Our target is DsrE, a sulfur reduction protein from Cyanophyceae. The site we care about is a largely hydrophobic patch, formed by a helix together with neighbouring strands and loops.

The target sequence is: MTHYLILESRDPYDSADWGNIQEMVINLKRNGNNVTLFLLQNGVLPARKSTSFTKYFADLKKLEINILADFFSLQERGIQEISPSVEKSNIDQLIHMLFMPDTKTVWH

We start from this antibody Fv: VH: QVQLVQSGAEVKKPGASVKVSCKASGYTSDIDLTHWVRQAPGQGLEWMGRILSALDYAKYAPRLQDRVTMTRDTSTSTVYMELSSLRSEDTAVYYCARENTASEEYWGQGTTVTVSS VL: DVVMTQSPLSLPVTLGQPASISCKSSQSLDDGDKPNGLNWFQQRPGQSPRRLIYEISNLDSGVPDRFSGSGSGTDFTLKISRVEAEDVGVYYCMQTLKFPFTFGQGTRLEIK

Computed backbone of the complex, before any changes:
């Protein structure tokens, strides 16, 4: 079973690519893969509590897609409360996942 | 095919700093990890820390974290290790080692740093 | 820090005979969902270290199959089924489960 690790570092308000990322992670999950969406840098901005993206994260969570946000990136942006569908993580855990066997990484 | 070439030997006095470079040639990726490991004369290996080039993110051994800094220049595929406030016990051969997500690992030739008055 | 203890520290071996090196950790390296973080390195005289085995038992590319690794928990072993002259050097185990990563003190393999 393949684990897909999708790294999102761009703010969806600055990039037209968010819809492409959502479509990709959903398709990968429906094809029988384990999927993790890891948010870092400006990619953590939509994870703020009560944004227009809250429903999207809830829908991904219902599909059992793991959604993680880098704690340091959140702190740098003054974000204290995040969507309940998103879990806090860190770069050391990201590195651990990058180097796990049977993991494919997509940097977006 | 991947080669790591380190900067040349250095002789330093106590209290100075040293900066060792590690340049990669061949196919590499910014998500590769670069470790630094040192070996005092006649002694074993000591892990000093690692850097993920893609995020400029380093983690250091606690014994050294106040004195060591690891940086990178992605345009030249080069990683640097700087050790400050040198002491005689820092006399060692310093190695860089680069690992990728395909479970391959490559080592530099080593850089001798001698700290003496 | 996790302490890695190797034995023997000096290992004279006759060419063509097997060799075995033990590595014991001060803490279990079994951690549920994480890969086992126990690696083996060889350092030939005057050369840089080279990784032989990663995650207990996986051979690195280009490493002869006369090398094997095994173990679990706190007890790990590197075996060489038939020692050759090119195997002379110092062998280190290393754990990568907990920071800081730590090496064993080394085992010097020599030909009698």
């Amino acid at each position: 079973m393949t684990h897909y690790l999708i790294l999102e570092s761009r703010d969806p308000y600055d990039s037209a690519d968010w819809g492409n990322i959502q479509e990709m992670v959903i398709n990968l999950k429906r094809n029988g893969n384990n999927v993790t969406l890891f948010l870092l840098q400006n990619g953590v901005l939509p994870a703020r509590k009560s944004t227009s993206f809250t429903k999207y994260f809830a829908d991904l969570k219902k599909l059992e897609i793991n959604i993680l946000a880098d704690f340091f990136s959140l702190q740098e942006r003054g974000i204290q409360e995040i969507s309940p569908s998103v879990e806090k993580s860190n770069i050391d855990q990201l590195i651990h996942m990058l180097f796990m066997p049977d993991t494919k990484t997509v940097w977006h | 095919q991947v080669q790591l070439v380190q900067s040349g030997a250095e002789v330093k006095k106590p209290g100075a700093s040293v900066k060792v470079s590690c340049k990669a040639s061949g196919y590499t990726s910014d998500i590769d990890l670069t470790h630094w490991v040192r070996q005092a004369p006649g002694q074993g290996l000591e892990w000093m820390g690692r850097i993920l080039s893609a995020l400029d993110y380093a983690k250091y051994a606690p014994r050294l974290q106040d004195r060591v800094t690891m940086t990178r220049d992605t345009s030249t595929s080069t990683v640097y290790m700087e050790l400050s406030s040198l002491r005689s016990e820092d006399t060692a051969v310093y190695y860089c080692a680069r690992e990728n997500t395909a479970s391959e690992e490559y080592w530099g030739q080593g850089t001798t740093v001698t700290v003496s008055s | 820090d996790v302490v890695m203890t190797q034995s023997p520290l000096s290992l004279p071996v006759t060419l063509g005979q097997p060799a075995s090196i033990s590595c014991k950790s001060s803490q279990s390296l079994d951690d549920g969902d994480k890969p086992n973080g126990l690696n083996w390195f060889q350092q030939r005289p005057g050369q840089s270290p080279r990784r032989l085995i990663y995650e207990i038992s996986n051979l690195d590319s280009g490493v002869p199959d006369r090398f094997s690794g095994s173990g679990s928990g706190t007890d790990f072993t590197l075996k060489i089924s038939r020692v050759e002259a090119e195997d002379v050097g110092v062998y280190y185990c290393m754990q990568t489960l907990k920071f800081p990563f730590t090496f064993g003190q080394g085992t010097r393999l020599e030909i009698k």

HC marks the antibody's heavy chain and LC its light chain, each numbered sequentially. The binding effects described here come from computed structures and predictions, and none has been measured.

On the target, the helix presents Ile91, Ile95, Leu98 and Phe99 alongside the polar Asp92 and His96, while the strands supply Leu40 and Trp107. At the start, the heavy chain covers much of the hydrophobic surface and makes salt bridges to Asp92, and the light chain rests against His96.

Our first candidate combines HC L33Y in CDR-H1 with HC L55Q in CDR-H2, and the modelled interaction gets far weaker. HC Leu33 originally packs against target Ile95 and Phe99, and HC Leu55 against target Leu40, Ile91 and Trp107. The variant cannot be placed reliably. Both swaps bring polar groups to greasy surfaces, so either could be responsible.

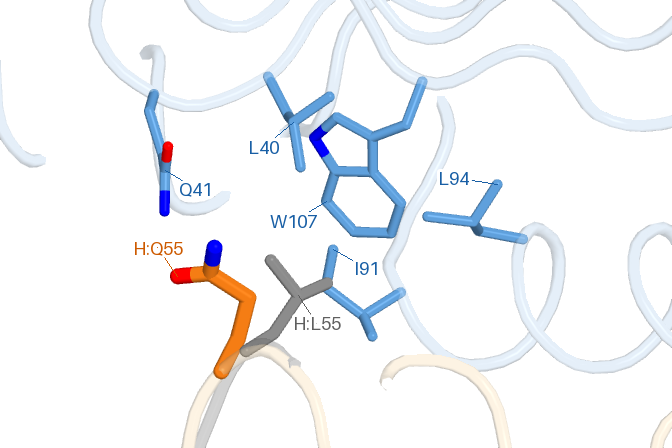
HC L55Q is overlaid on the earlier pose near target Leu40, Ile91 and Trp107, with the old side chain gray, the new one orange and target residues blue. In every panel, a dashed line is a polar contact in that particular model; some don't hold up in repeat predictions, and the text doesn't count them.

Now take HC L33F alone. By the model, this candidate is far less likely to bind. Phenylalanine is hydrophobic like the leucine that sits against target Ile95 and Phe99, yet no dependable complex emerges. That suggests a problem of size or shape, with too little room for a rigid ring.

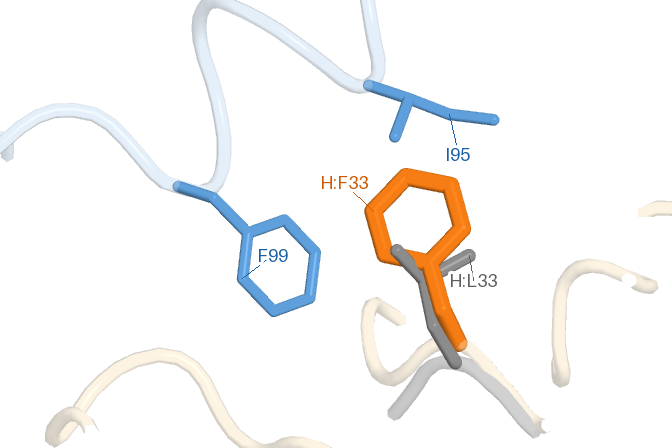
HC L33F is laid onto the earlier pose beside target Ile95 and Phe99.

The same swap in CDR-H2, HC L52F, makes the modelled interaction stronger and gives us a new lead. Leucine touches only target Ile95, whereas phenylalanine also reaches Leu98 and Trp107, and HC Ile31 gains contact with target Phe99. The ring appears to fill hydrophobic space between helix and strand.

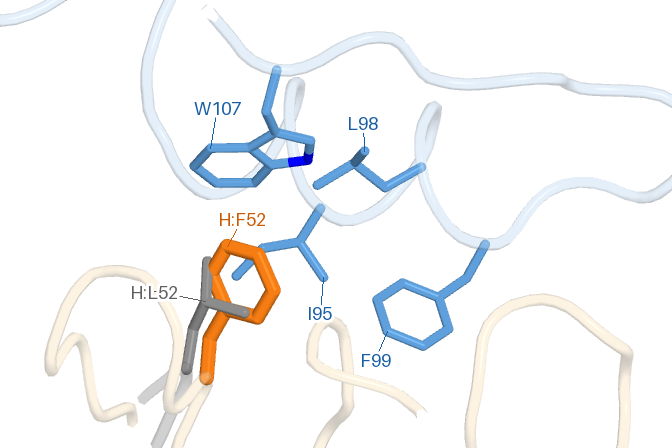
HC L52F is shown with target Ile95, Leu98, Phe99 and Trp107.

From that lead we try HC F52W, and predicted binding becomes much less likely. Where phenylalanine fits against target Ile95, Leu98 and Trp107, tryptophan leaves the model unsure how the antibody sits. Its double ring is probably more than the space can hold, and we keep phenylalanine.

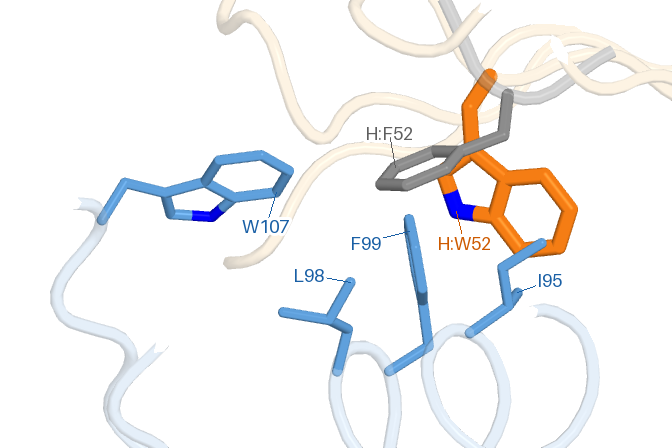
HC F52W is superimposed on the earlier pose among target Ile95, Leu98, Phe99 and Trp107.

Over in CDR-L1, LC D33K leaves the modelled interaction essentially unchanged. Neither aspartate nor lysine makes lasting contact with the target, which may be why reversing the charge matters so little. The current lead stays.

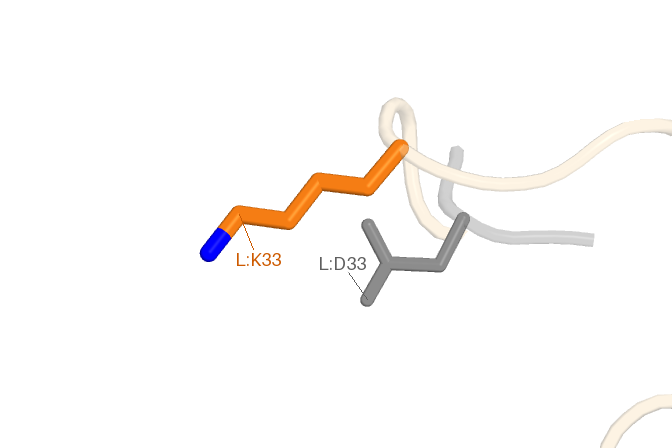
LC D33K is shown with no target residue near enough to draw.

Next we pair HC R50D with HC Y57P in CDR-H2, and the modelled interaction weakens sharply. In the current lead, HC Arg50 forms a salt bridge with target Asp92 and touches Ile95. HC Tyr57 hydrogen-bonds to that same aspartate and lies against target Ile91 and Ile95. The variant has no trustworthy placement, but we can suspect both swaps: one puts an acid near an acid, and the other removes the ring and hydroxyl while constraining the backbone.

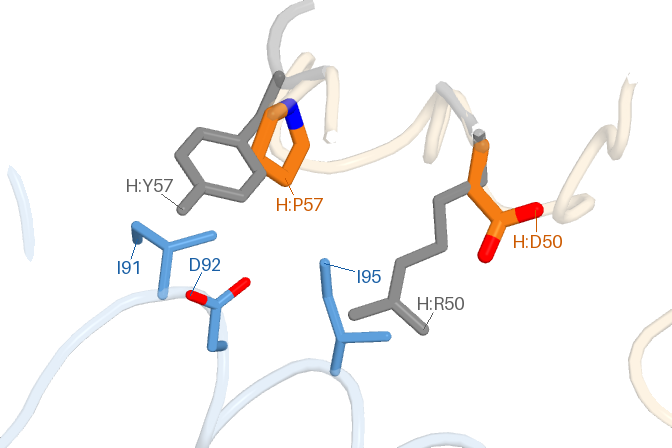
HC R50D and HC Y57P are overlaid on the earlier pose by target Ile91, Asp92 and Ile95.

With HC A54I in CDR-H2 and LC K34Y in CDR-L1, the antibody is less likely to bind, by the model. Each position keeps its target partner, Trp107 and His96 respectively. Nearby, however, HC Leu55 trades target Trp107 for Gln41, and HC Phe52 picks up target Ile91. The bulkier isoleucine may be nudging its loop, although we cannot separate that from the tyrosine's effect.

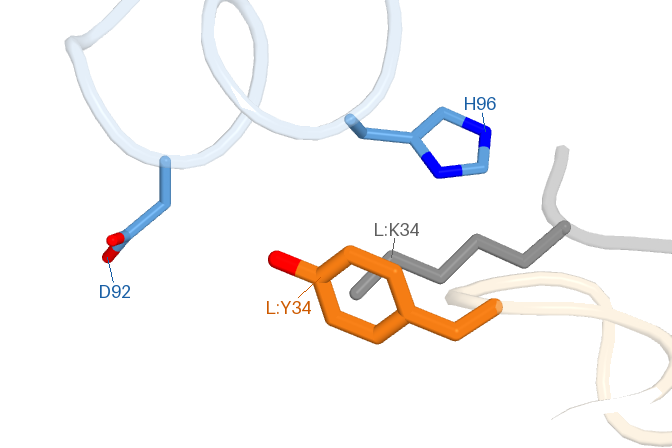
LC K34Y appears with target Asp92 and His96.

What about HC L33N together with HC T101N in CDR-H3? The modelled interaction gets much weaker. Both original side chains lean on target Phe99, with the leucine also meeting Ile95, and the model cannot settle on a complex without them. Polar amides are presumably poor cover for this nonpolar surface.

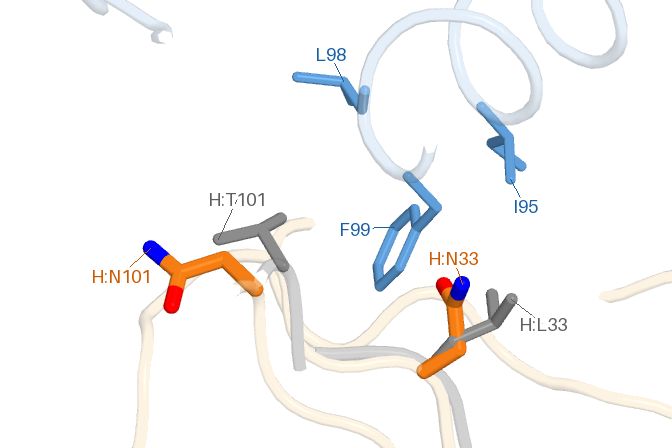
HC L33N and HC T101N are laid onto the earlier pose near target Ile95, Leu98 and Phe99.

The single swap HC Y57G makes binding far less likely in the model, and the antibody's placement becomes uncertain. Glycine has no side chain to pack against target Ile91 and Ile95 or to hydrogen-bond with Asp92, and it may loosen the loop too. This time we can assign the loss to one position.

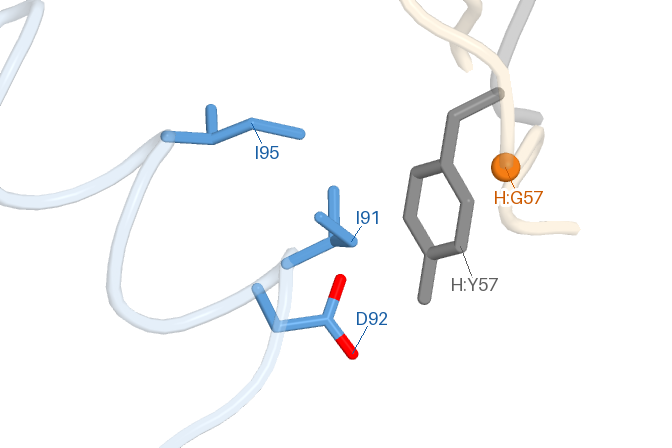
HC Y57G is superimposed on the earlier pose with target Ile91, Asp92 and Ile95.

LC K34Y returns, now with HC D32A in CDR-H1, and the modelled interaction gets weaker. The tyrosine still meets target His96. HC Asp32 only grazes target Phe99, but alanine loses even that, and HC Thr101 also comes away from Phe99. The aspartate might help position the loops, though the tyrosine, present in two weaker candidates, is also a suspect.

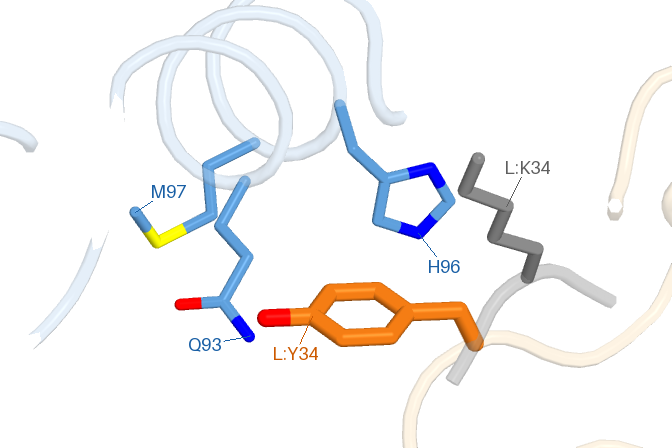
LC K34Y is drawn beside target Gln93, His96 and Met97.

Combining LC D33K with LC K34F strengthens the modelled interaction, so both join HC Phe52 in the current lead. LC Lys33 has no stable target partner, while LC Phe34 takes over the old lysine's packing against target His96. A ring may suit that histidine better. Since LC D33K alone is neutral, phenylalanine is the likelier contributor, but it may depend on the lysine next door.

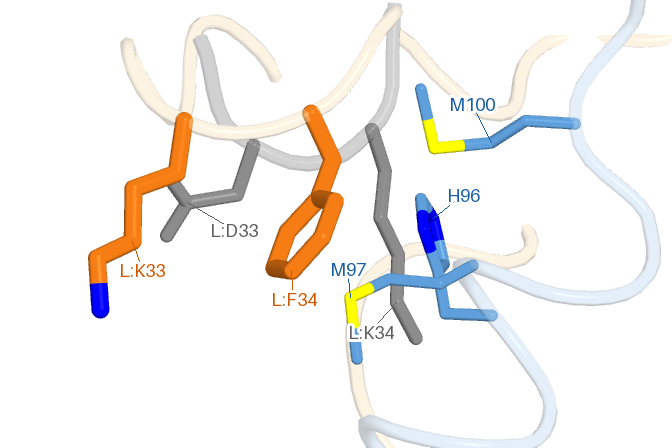
LC D33K and LC K34F are shown with target His96, Met97 and Met100.

Then come LC G37A in CDR-L1 and LC D60A in CDR-L2, which leave the antibody about as likely to bind, by the model. Neither position consistently touches the target before or after, and we carry neither swap forward.

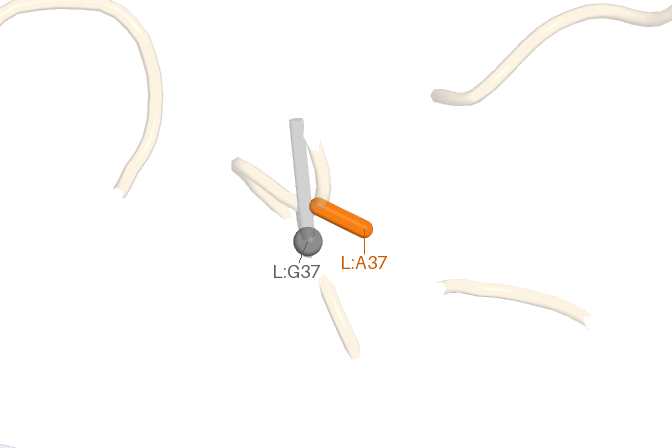
LC G37A appears without any target residue in drawing range.

We turn to LC F34I with LC E55Y in CDR-L2. This candidate is more likely to bind, by the model, and becomes the current lead. The isoleucine gives up the contact with target His96, while the tyrosine packs against target Pro101, as glutamate did. Aromatic rings often stack well on proline, which could outweigh the lost contact, but neither swap is tested alone.

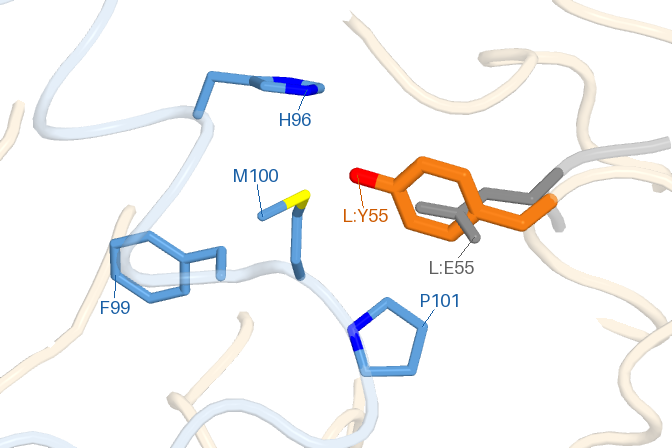
LC E55Y is shown near target His96, Phe99, Met100 and Pro101.

Back on the heavy chain, HC Y57I plus HC N100R in CDR-H3 greatly weakens the modelled interaction. Isoleucine retains target Ile91 but loses Ile95 and Asp92, hydrogen bond included. The arginine, like the asparagine before it, merely brushes target Phe99. That ring gains HC Ala102 as a neighbour but loses HC Phe52 and HC Thr101. Removing the tyrosine is a plausible cause, given the glycine result, though the arginine may contribute.

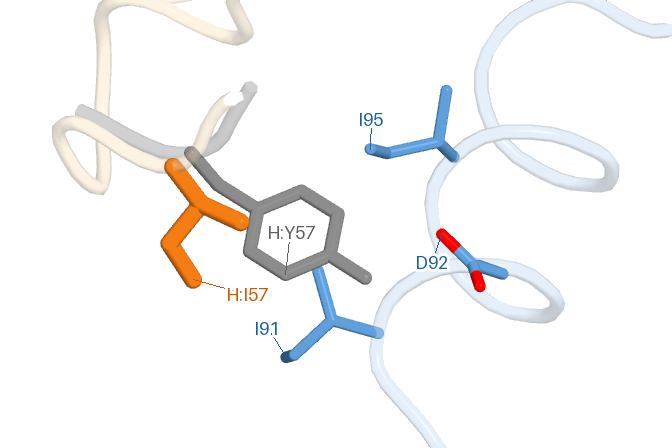
HC Y57I is drawn with target Ile91, Asp92 and Ile95.

A candidate carrying HC L33Y and HC F52H is far less likely to bind, according to the model, which finds no convincing arrangement for it. In the current lead, both positions contact target Ile95 and Phe99, and HC Phe52 also reaches target Leu98 and Trp107. Tyrosine probably crowds the first position, while histidine offers a smaller, more polar ring at the second.

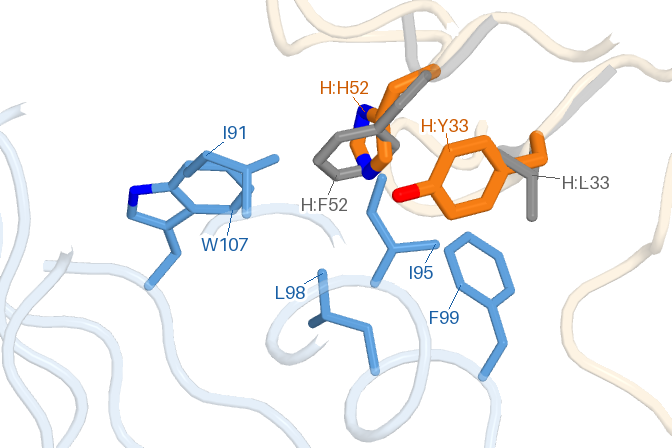
HC L33Y and HC F52H are overlaid on the earlier pose near target Ile95, Leu98, Phe99 and Trp107.

With HC I31Y in CDR-H1, the modelled interaction gets weaker. Isoleucine spans target Phe99 and Trp107, but tyrosine holds only Trp107, and HC Ala54 loses its own contact with that tryptophan. The compact, branched side chain seems a better fit between the two rings.

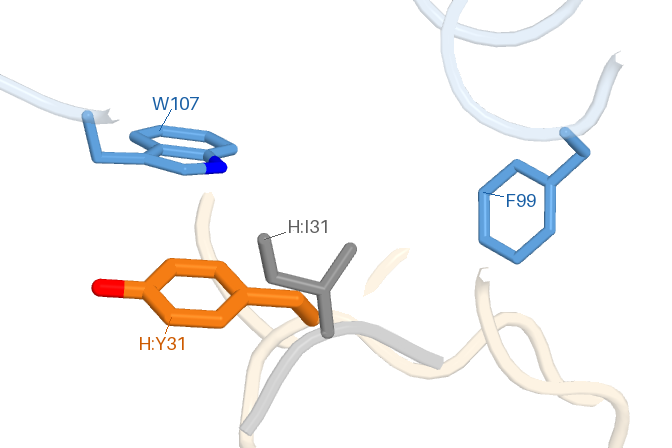
HC I31Y is shown beside target Phe99 and Trp107.

Pairing HC I31T with the reversion LC Y55E lowers the predicted likelihood of binding. Threonine keeps target Trp107 but loses Phe99, which also slips away from HC Phe52. Glutamate hardly reaches target Pro101, and LC Tyr54 loses its packing there. Both regions appear to loosen, so we cannot blame just one swap.

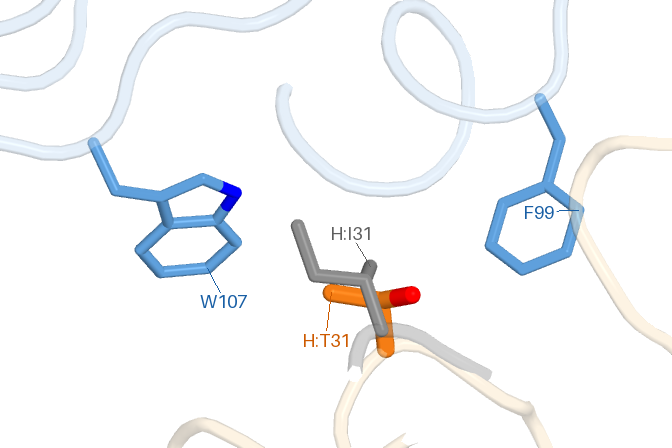
HC I31T appears with target Phe99 and Trp107.

The best design overall therefore carries HC L52F with LC D33K, K34I and E55Y. By the model, it is far more likely to bind than the starting antibody, although its interface is predicted with only moderate confidence.

Its sequence is: VH: QVQLVQSGAEVKKPGASVKVSCKASGYTSDIDLTHWVRQAPGQGLEWMGRIFSALDYAKYAPRLQDRVTMTRDTSTSTVYMELSSLRSEDTAVYYCARENTASEEYWGQGTTVTVSS VL: DVVMTQSPLSLPVTLGQPASISCKSSQSLDDGKIPNGLNWFQQRPGQSPRRLIYYISNLDSGVPDRFSGSGSGTDFTLKISRVEAEDVGVYYCMQTLKFPFTFGQGTRLEIK

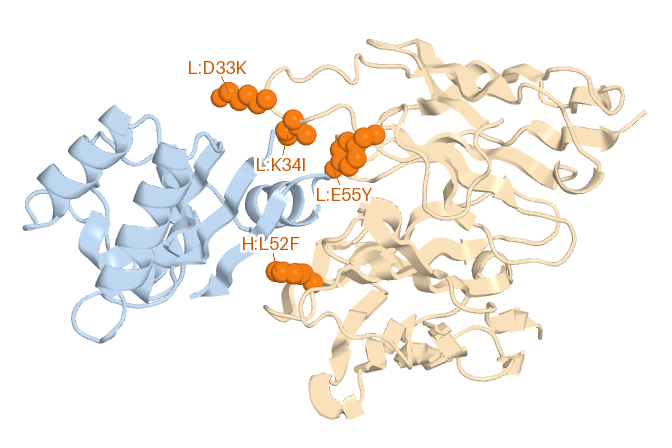
The whole final complex shows the target in pale blue and the antibody in pale orange, with side chains that differ from the start as orange spheres.

So what does this target want from a binder? The predictions favor closely fitted hydrophobic side chains over target Ile95, Phe99 and Trp107: isoleucine at HC 31, leucine at HC 33 and phenylalanine at HC 52, with HC Leu55 covering the adjoining surface. They favor tyrosine at HC 57, which both packs on the helix and hydrogen-bonds to target Asp92, alongside salt bridges from HC Arg50 and HC Lys59. More tentatively, they favor tyrosine at LC 55 against target Pro101, while the contact from LC 34 to target His96 looks dispensable.

They argue against aromatic rings in place of HC Ile31 or HC Leu33, tryptophan at HC 52, and removing HC Tyr57. The paired swaps also caution against polar replacements over the hydrophobic patch and an acid facing target Asp92. Above all, the predictions favor matching each side chain to its space, since the same leucine-to-phenylalanine swap helps at HC 52 and is very costly at HC 33.